Side-chain edits in a minibinder against a Knr4/Smi1-like protein

Target, a Knr4/Smi1-like domain-containing protein from Asticcacaulis sp. AC402: MDLLWAYEQAPPSGRGLAAVGALESRYRIQLPDDFRAYLLEAAPDKDWWHDQYYFVLWAPERIKSISDECGEPKPEEPLNPQIDNDRYLVFADFLDWCGYAYAICCSEGPDRGKVAMIGTRPHRLVAVSLASFFKLMTEDSMRLHSPGGDHYTDIT

Starting binder, 76 residues: SLIDLLSFVFQEFKKNFSDEEAAKITFKIRDAIMEDPDISKEELLEIYREEGGDPDGEEEFLDEVDEYKEELEAQQ

Backbone model:
């Protein structure tokens, strides 16, 4: 985690422990170990802008479930049954929600710690872990910008 | 701001292009600015046109470029 945030202008937050406690209490969950470490060691204390990749990493107070961020899905909206909107926490987006957002799975089970892309039709898994997601982000991978997944194998 | 300009570009090109294609075009404009901080708005408009930008969006594009450049000059 520390290597991902040797970035300029994104100092570690002093509020990480309170953020972990607030999220775990609010959603009655235990955060994935890597996401907990991210919040303790690397997450910014306010929304972090202006890198060459134009992702926004959310301040811990902004982090919330897909359901709380987006509301209930409409009846006609295609759904991905792997993605429980109540158990994925949105922590980042592209160009201040101009494009899409990213959420981490906090459920127990085989999908724990995977990262989904939100704002696609349907939402889809894009990374097997937070570390994999940040690697894709720093490599300018088009996988993070391809909501249909036409050129990329879906993660199951 | 630069983010406002790039957000406009992404949304404008997404009207007729895939998200992936719109992102590539947005990055091309970002990279042109990063390579030449003094790039003119006429040069940026040429990229917009060359990439297939909608003629109806040109005035708003130029307005976003003007706002970005004014903010940049105010910082100096």
């Amino acid at each position: 985690m520390d290597l991902l945030w040797a970035y300029e202008q994104a100092p570690p937050s002093g509020r990480g422990l309170a953020a972990v406690g607030a999220l775990e209490s609010r959603y009655r969950i235990q955060l994935p170990d890597d996401f907990r470490a991210y919040l303790l060691e690397a997450a910014p204390d306010k929304d972090w802008w202006h890198d060459q990749y134009y992702f926004v990493l959310w301040a811990p107070e902004r982090i919330k479930s897909i359901s709380d961020e987006c509301g209930e899905p409409k009846p006609e909206e295609p759904l991905n049954p792997q993605i429980d909107n109540d158990r994925y926490l949105v922590f980042a987006d592209f160009l201040d929600w101009c494009g899409y957002a990213y959420a981490i799975c906090c459920s127990e089970g085989p999908d724990r710690g995977k990262v989904a892309m939100i704002g696609t039709r349907p939402h889809r898994l894009v990374a097997v872990s937070l570390a994999s997601f940040f690697k894709l982000m720093t490599e300018d991978s088009m996988r993070l910008h391809s909501p249909g997944g036409d050129h990329y194998t879906d993660i199951t | 701001s630069l983010i406002d300009l790039l957000s406009f570009v992404f949304q404008e090109f997404k009207k007729n292009f895939s998200d992936e294609e719109a992102a590539k075009i947005t990055f091309k404009i970002r990279d042109a600015i990063m390579e030449d901080p003094d790039i003119s708005k006429e040069e940026l408009l040429e990229i917009y046109r060359e990439e297939g930008g909608d003629p109806d969006g040109e005035e708003e594009f130029l307005d976003e470029v003007d706002e970005y450049k004014e903010e940049l000059e105010a910082q100096q």

Two binder helices faced the site. The first lay against the target's Tyr54 and the stretch from Phe94 to Tyr100, while the second ran from Pro147, His145 and Met142 across to Gln52. All structures and effects on binding were computational predictions, not measurements. Each mutant was made from and compared with the reference, the best design up to that point.

Mutant 1. Binder phenylalanine 27 was changed to threonine and arginine 30 to tyrosine. Phe27 had rested on the target's Phe94, Met142 and His145, while Arg30 had touched Gln52 and Tyr54 and hydrogen-bonded to the Gln52 backbone. The modelled interface deteriorated sharply, and the binder could not be placed reliably. Lost nonpolar surface or the loss of arginine's hydrogen bond could have been responsible.

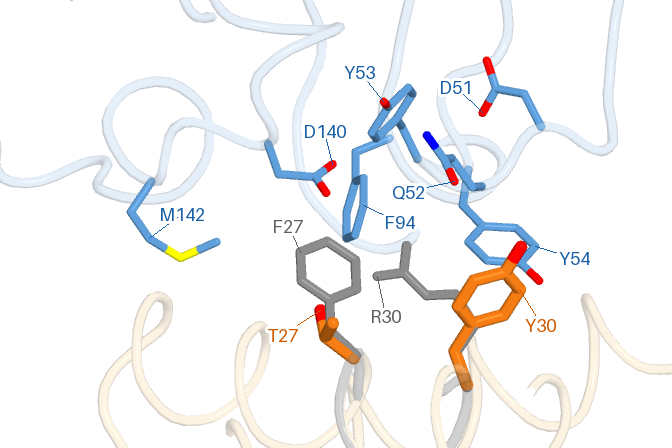
Phenylalanine 27 to threonine and arginine 30 to tyrosine, overlaid on the earlier pose near target Gln52, Tyr54, Phe94 and Met142, with old side chains gray, new ones orange and target residues blue. Only one of the repeated predictions is pictured each time, with dashes for its possible hydrogen bonds; the text goes by what most predictions agree on, which may be fewer bonds.

Mutant 2. Binder arginine 30, the partner of target Gln52 and Tyr54, was changed to histidine alone. The modelled interface deteriorated, leaving no dependable pose. Histidine is shorter and mostly uncharged, so it probably could not reproduce arginine's reach to the Gln52 backbone.

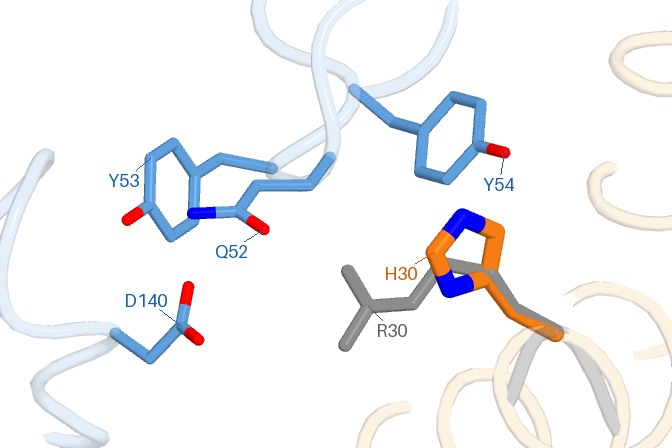
Arginine 30 to histidine, overlaid on the earlier pose beside target Gln52, Tyr54 and Asp140.

Mutant 3. Binder glutamine 11, against target Cys98, was changed to methionine, and alanine 23, against target His145, to valine. The modelled interface improved greatly, and this mutant became the reference. Met11 stayed on Cys98, and Val23 touched Met142 as well as His145. Binder Asp19 gained a hydrogen bond to Tyr100, while Phe10 left Tyr100 and Phe27 left His145. Both edits added nonpolar surface beside nonpolar target groups, a plausible source of the gain, but their shares were not separated.

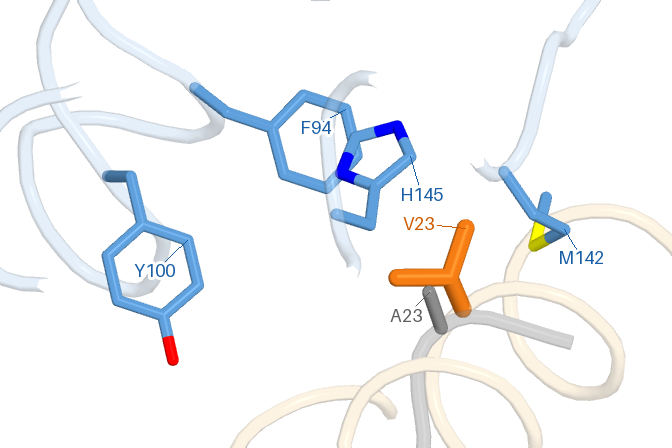
Alanine 23 to valine, with target Phe94, Tyr100, Met142 and His145.

Mutant 4. Binder phenylalanine 27, now lying on target Phe94, Asp140 and Met142, was changed to arginine. A large deterioration of the modelled interface followed. Arg27 formed a salt bridge with Asp140 but left Phe94 and Met142. Binder Ser7 gained a backbone hydrogen-bond partner in target Leu95, and Lys14 lost one in Cys98. The charge pair apparently could not replace the ring's nonpolar packing.

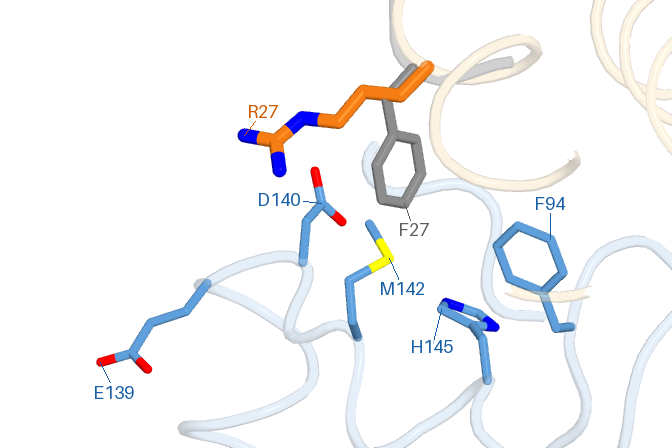
Phenylalanine 27 to arginine, with target Phe94, Asp140 and Met142.

Mutant 5. Binder serine 7, which grazed target Leu95 and Cys98, was changed to histidine, and phenylalanine 27, on Phe94, Asp140 and Met142, to tryptophan. The modelled interface deteriorated severely, with no trustworthy placement. Both replacements were larger, and either may have crowded the site.

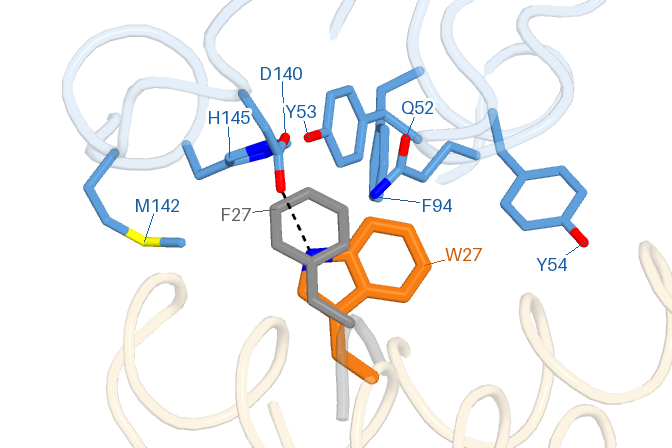
Phenylalanine 27 to tryptophan, with target Tyr54, Phe94, Asp140 and Met142.

Mutant 6. Binder isoleucine 3, against target Trp49 and Tyr54, was changed to tryptophan, and phenylalanine 27, on the patch around Phe94, to leucine. This pair caused the modelled interface to deteriorate greatly. Trp3 extended its contacts to Val56 and Leu95, but Leu27 only brushed Phe94, Met142 and His145. Looser packing at position 27 was a possible cause, though the bulk of Trp3 could also have been costly.

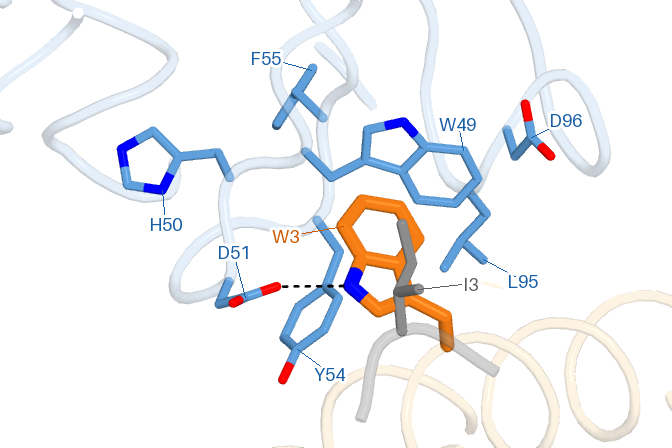
Isoleucine 3 to tryptophan, with target Trp49, Tyr54 and Leu95.

Mutant 7. Binder isoleucine 3, on target Trp49 and Tyr54, was changed to leucine, and methionine 11, on Cys98, to arginine. The modelled interface deteriorated markedly. Leu3 added Val56 and Leu95 to its partners, and Arg11 still touched Cys98. Binder Ser7 gained a hydrogen bond to the Leu95 backbone, while Asp19 lost its bond and packing with Tyr100. The new charge seemed the likelier cause, although this mutant could not establish that.

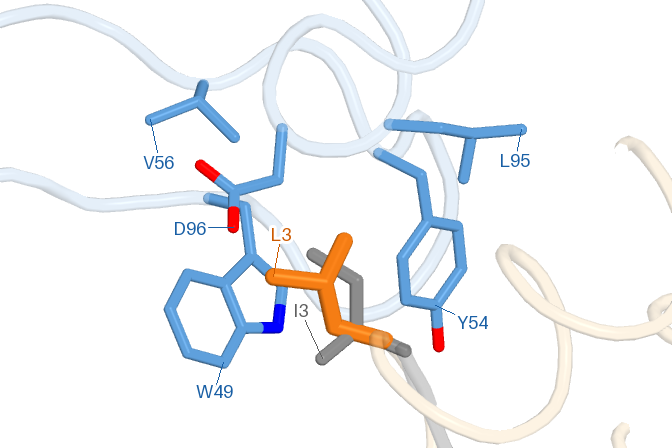
Isoleucine 3 to leucine, with target Trp49, Tyr54, Val56 and Leu95.

Mutant 8. Binder isoleucine 3 was changed to alanine and phenylalanine 27 to arginine, replacing the residues that covered target Trp49 and Tyr54 and the Phe94 patch, respectively. The deterioration of the modelled interface was large, and the pose became uncertain. Arg27 had already been costly alone, so little could be concluded about Ala3.

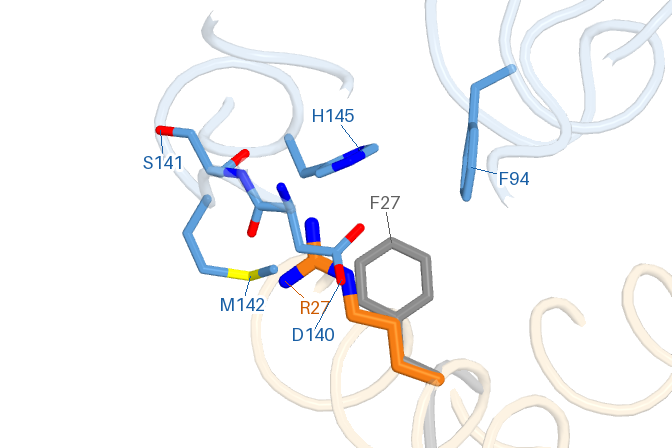
Phenylalanine 27 to arginine, overlaid on the earlier pose near target Phe94, Asp140 and Met142.

Mutant 9. Binder leucine 6, against target Tyr54, was changed to histidine, and phenylalanine 27, against Phe94, Asp140 and Met142, to glutamate. The modelled interface deteriorated heavily, and no reliable complex emerged. Both edits made nonpolar contacts more polar, and Glu27 may also have been repelled by Asp140.

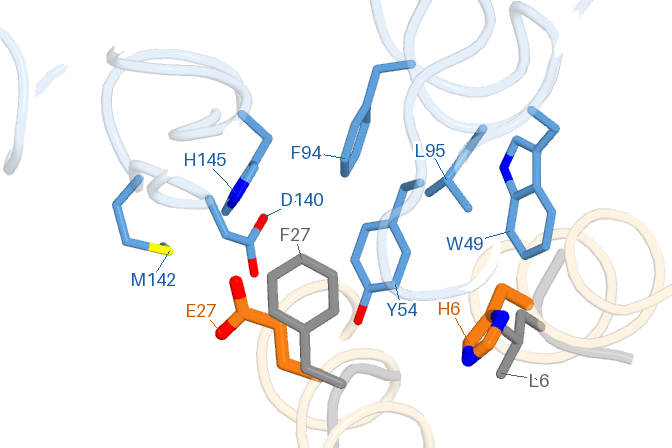
Leucine 6 to histidine and phenylalanine 27 to glutamate, with target Tyr54, Phe94, Asp140 and Met142.

Mutant 10. Binder methionine 11, which lay on target Cys98, was changed to arginine alone. The modelled interface deteriorated sharply. Arg11 kept the Cys98 contact, so the contacts did not explain the loss; a charged group may be costly to desolvate there. This edit could by itself have accounted for mutant 7.

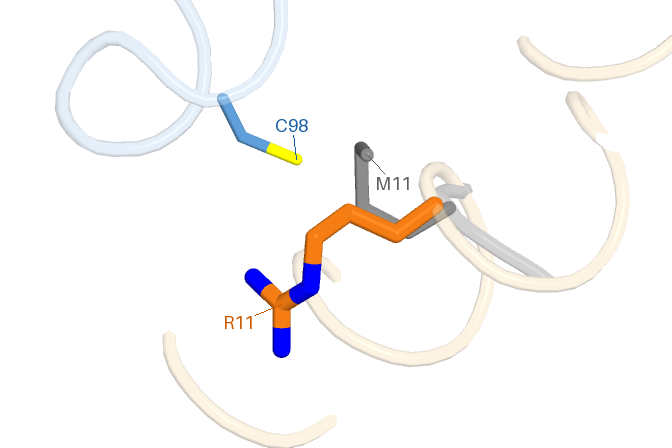
Methionine 11 to arginine, beside target Cys98.

Mutant 11. Binder leucine 2, on target Tyr54, was changed to arginine, as was aspartate 19, which touched and hydrogen-bonded to Tyr100. Together they made the modelled interface deteriorate greatly, and the binder's position was unresolved. Arginine cannot accept a hydrogen bond as aspartate does, but its length and charge at position 2 might equally have mattered.

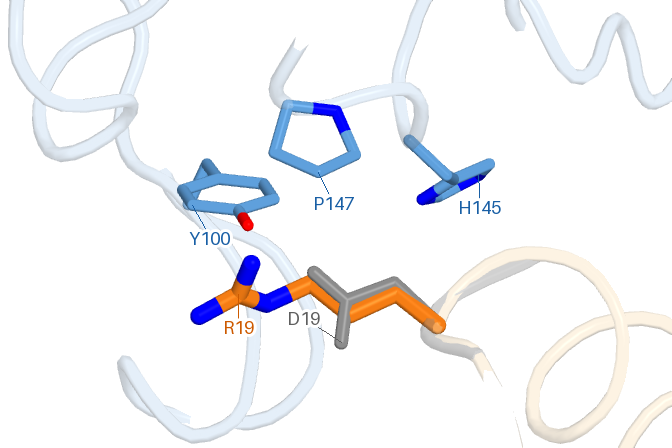
Aspartate 19 to arginine, overlaid on the earlier pose near target Tyr100, His145 and Pro147.

Mutant 12. Binder glutamate 20 was changed to methionine and threonine 26 to phenylalanine. Glu20 had touched target Met142 and Ser146, hydrogen-bonding to the latter, and Thr26 had just reached Leu95. The modelled interface deteriorated severely and lacked a credible pose. Methionine would be a poor partner for Ser146, and the ring at position 26 may have been too large.

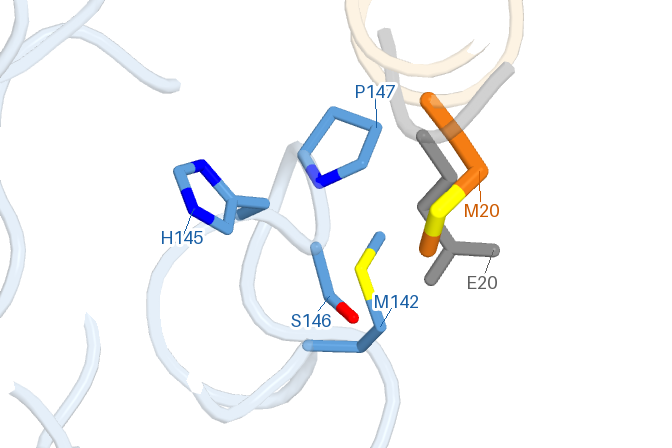
Glutamate 20 to methionine, with target Met142, His145, Ser146 and Pro147.

Mutant 13. Binder leucine 2, whose only partner was target Tyr54, was changed to asparagine. The modelled interface improved, making this mutant the reference. Asn2 retained the Tyr54 packing and formed hydrogen bonds with Trp49, Asp51 and Tyr54. Binder Ile3 gained contact with Leu95, while Asp19 lost its packing on Tyr100 but kept the hydrogen bond. A small amide, able to donate and accept, probably suited these polar groups better than leucine.

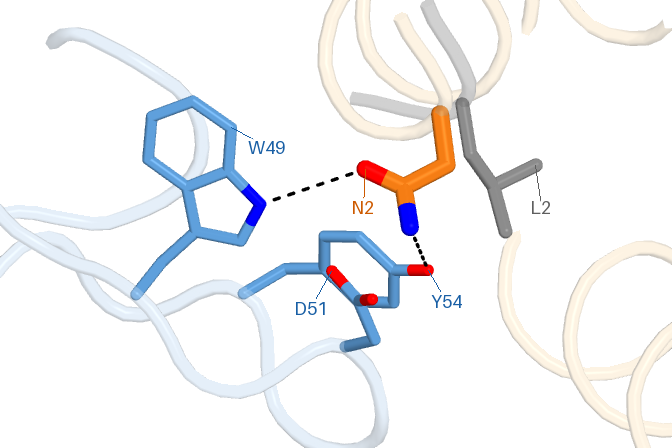
Leucine 2 to asparagine, with target Trp49, Asp51 and Tyr54.

Mutant 14. Binder isoleucine 3, now on target Trp49, Tyr54 and Leu95, was changed to leucine. The modelled interface was essentially unchanged, and the reference was kept. Leu3 held Trp49 and Leu95 and exchanged Tyr54 for Val56, suggesting that this nonpolar patch accepted either isomer.

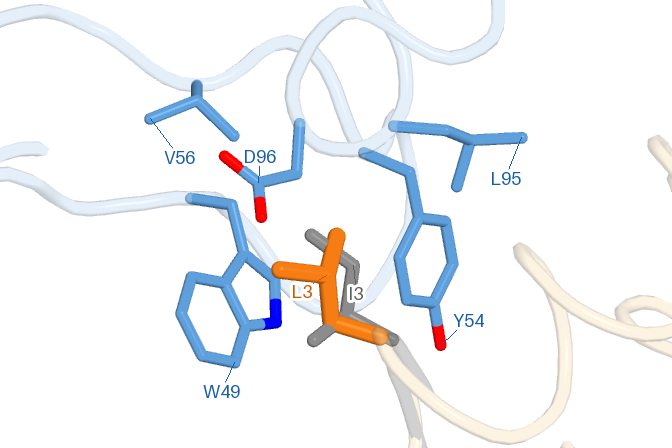
Isoleucine 3 to leucine, among target Trp49, Tyr54, Val56 and Leu95.

Mutant 15. Binder arginine 30 was changed to serine and methionine 34 to aspartate. Both had touched target Gln52, and Arg30 had also bonded to its backbone, lain against Tyr54 and formed a salt bridge with Asp140. A steep deterioration of the modelled interface left the pose in doubt. Serine was probably too short for arginine's role, in line with mutant 2, though the added negative charge of Asp34 may have contributed.

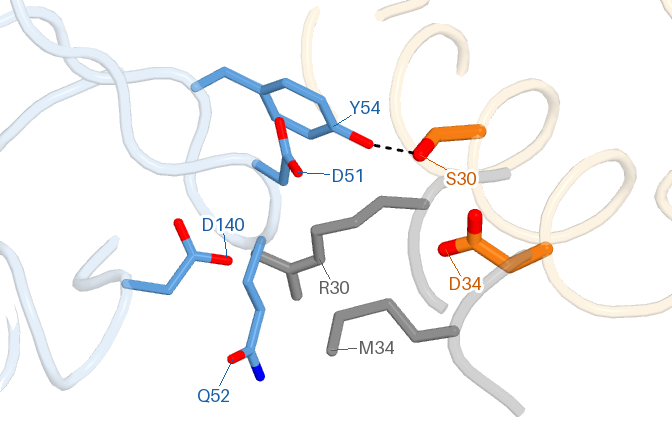
Arginine 30 to serine and methionine 34 to aspartate, with target Asp51, Gln52, Tyr54 and Asp140.

Mutant 16. Binder phenylalanine 10, on target Leu95, Cys98 and Gly99, was changed to valine, and phenylalanine 27, on Phe94, Asp140 and Met142, to leucine. The modelled interface deteriorated. Val10 reached only Cys98, while Leu27 lay on Phe94, Met142 and His145. Contacts shifted widely: binder Leu6 replaced Ile3 on Leu95, Glu20 met Pro147, Arg30 bonded to the Tyr53 backbone, and Met11 and Asp19 lost their links to Cys98 and Tyr100. The smaller side chains probably filled the site less well, though neither was tested alone.

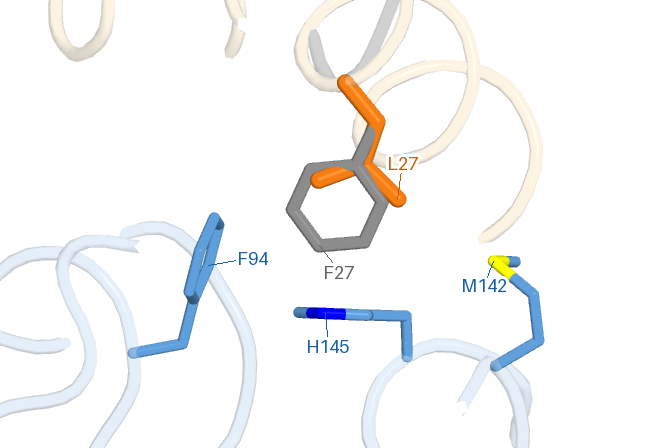
Phenylalanine 27 to leucine, with the earlier binder overlaid on the new pose near target Phe94, Met142 and His145.

Mutant 17. Binder phenylalanine 27, on target Phe94, Asp140 and Met142, was changed to arginine, this time with Asn2 present. The modelled interface deteriorated greatly. Arg27 touched only Asp140 and bonded to its backbone. Binder Phe10 gained Phe94 and Asn2 gained packing on Asp51, but Asn2 and Ile3 both left Tyr54. As in mutant 4, a polar link apparently failed to compensate for the missing ring.

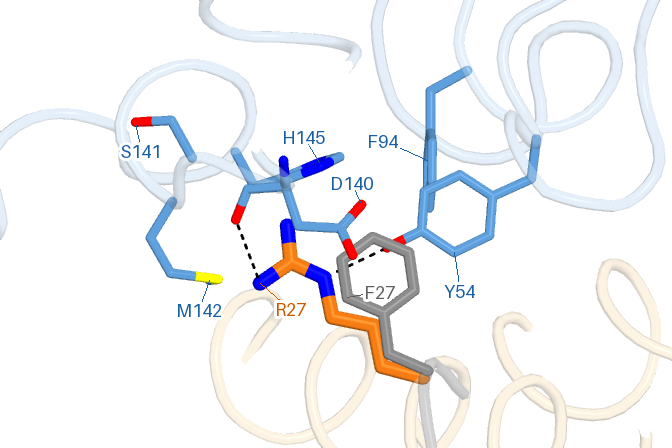
Phenylalanine 27 to arginine, with target Tyr54, Phe94, Asp140 and Met142.

Mutant 18. Binder aspartate 19, which hydrogen-bonded to target Tyr100 and touched Pro147, was changed to asparagine. Although the shapes were similar, the modelled interface deteriorated sharply. Asn19 lay against Tyr100 without bonding to it, left Pro147 and bonded instead to the His145 backbone. A carboxylate is a stronger acceptor than an amide, which may explain the preference for aspartate.

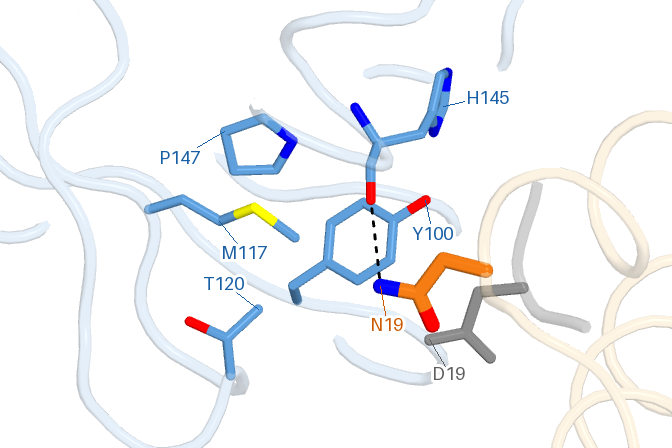
Aspartate 19 to asparagine, with target Tyr100, His145 and Pro147.

The best design overall was mutant 13, which carried leucine 2 to asparagine, glutamine 11 to methionine and alanine 23 to valine. Its modelled interface was greatly improved over the start and was predicted with confidence.

Final binder: SNIDLLSFVFMEFKKNFSDEEAVKITFKIRDAIMEDPDISKEELLEIYREEGGDPDGEEEFLDEVDEYKEELEAQQ

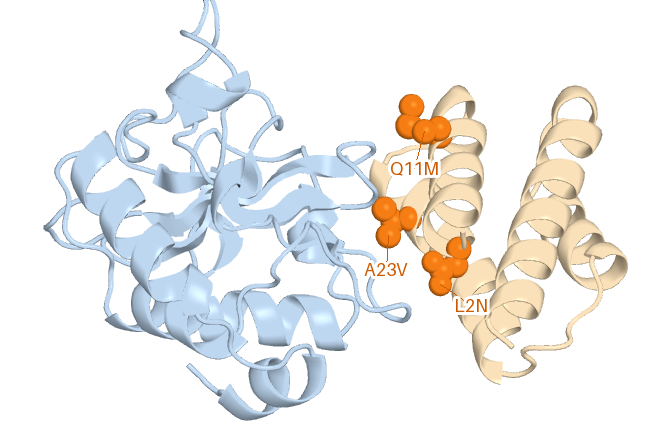
The whole final complex, with the target pale blue, the binder pale orange and side chains that differ from the start as orange spheres.

For this target, the predictions favored a nonpolar center with specific polar partners around it. In the center, binder Phe27 covered target Phe94 and Met142, and every mutant that replaced it fared worse, although only arginine was tested alone. Binder Met11 on Cys98 and Val23 on Phe94, Met142 and His145 were favored as a pair. Position 3 took isoleucine or leucine against Trp49 and Leu95. Binder Leu6 on Tyr54 and Phe10 on Leu95, Cys98 and Gly99 completed the packing, but were replaced only in double mutants.

Around that center, the predictions favored a small amide at binder position 2 for target Trp49, Asp51 and Tyr54, a carboxylate at 19 for Tyr100, and the long, positive Arg30 for the Gln52 backbone and Asp140. Binder Glu20 also bonded to Ser146 and Lys14 to the Cys98 backbone, though their individual value was untested. The clearest edits to avoid were arginine at 11 or 27, histidine at 30 and asparagine at 19. A new salt bridge or hydrogen bond was not predicted to help when it came at the expense of the central aromatic packing.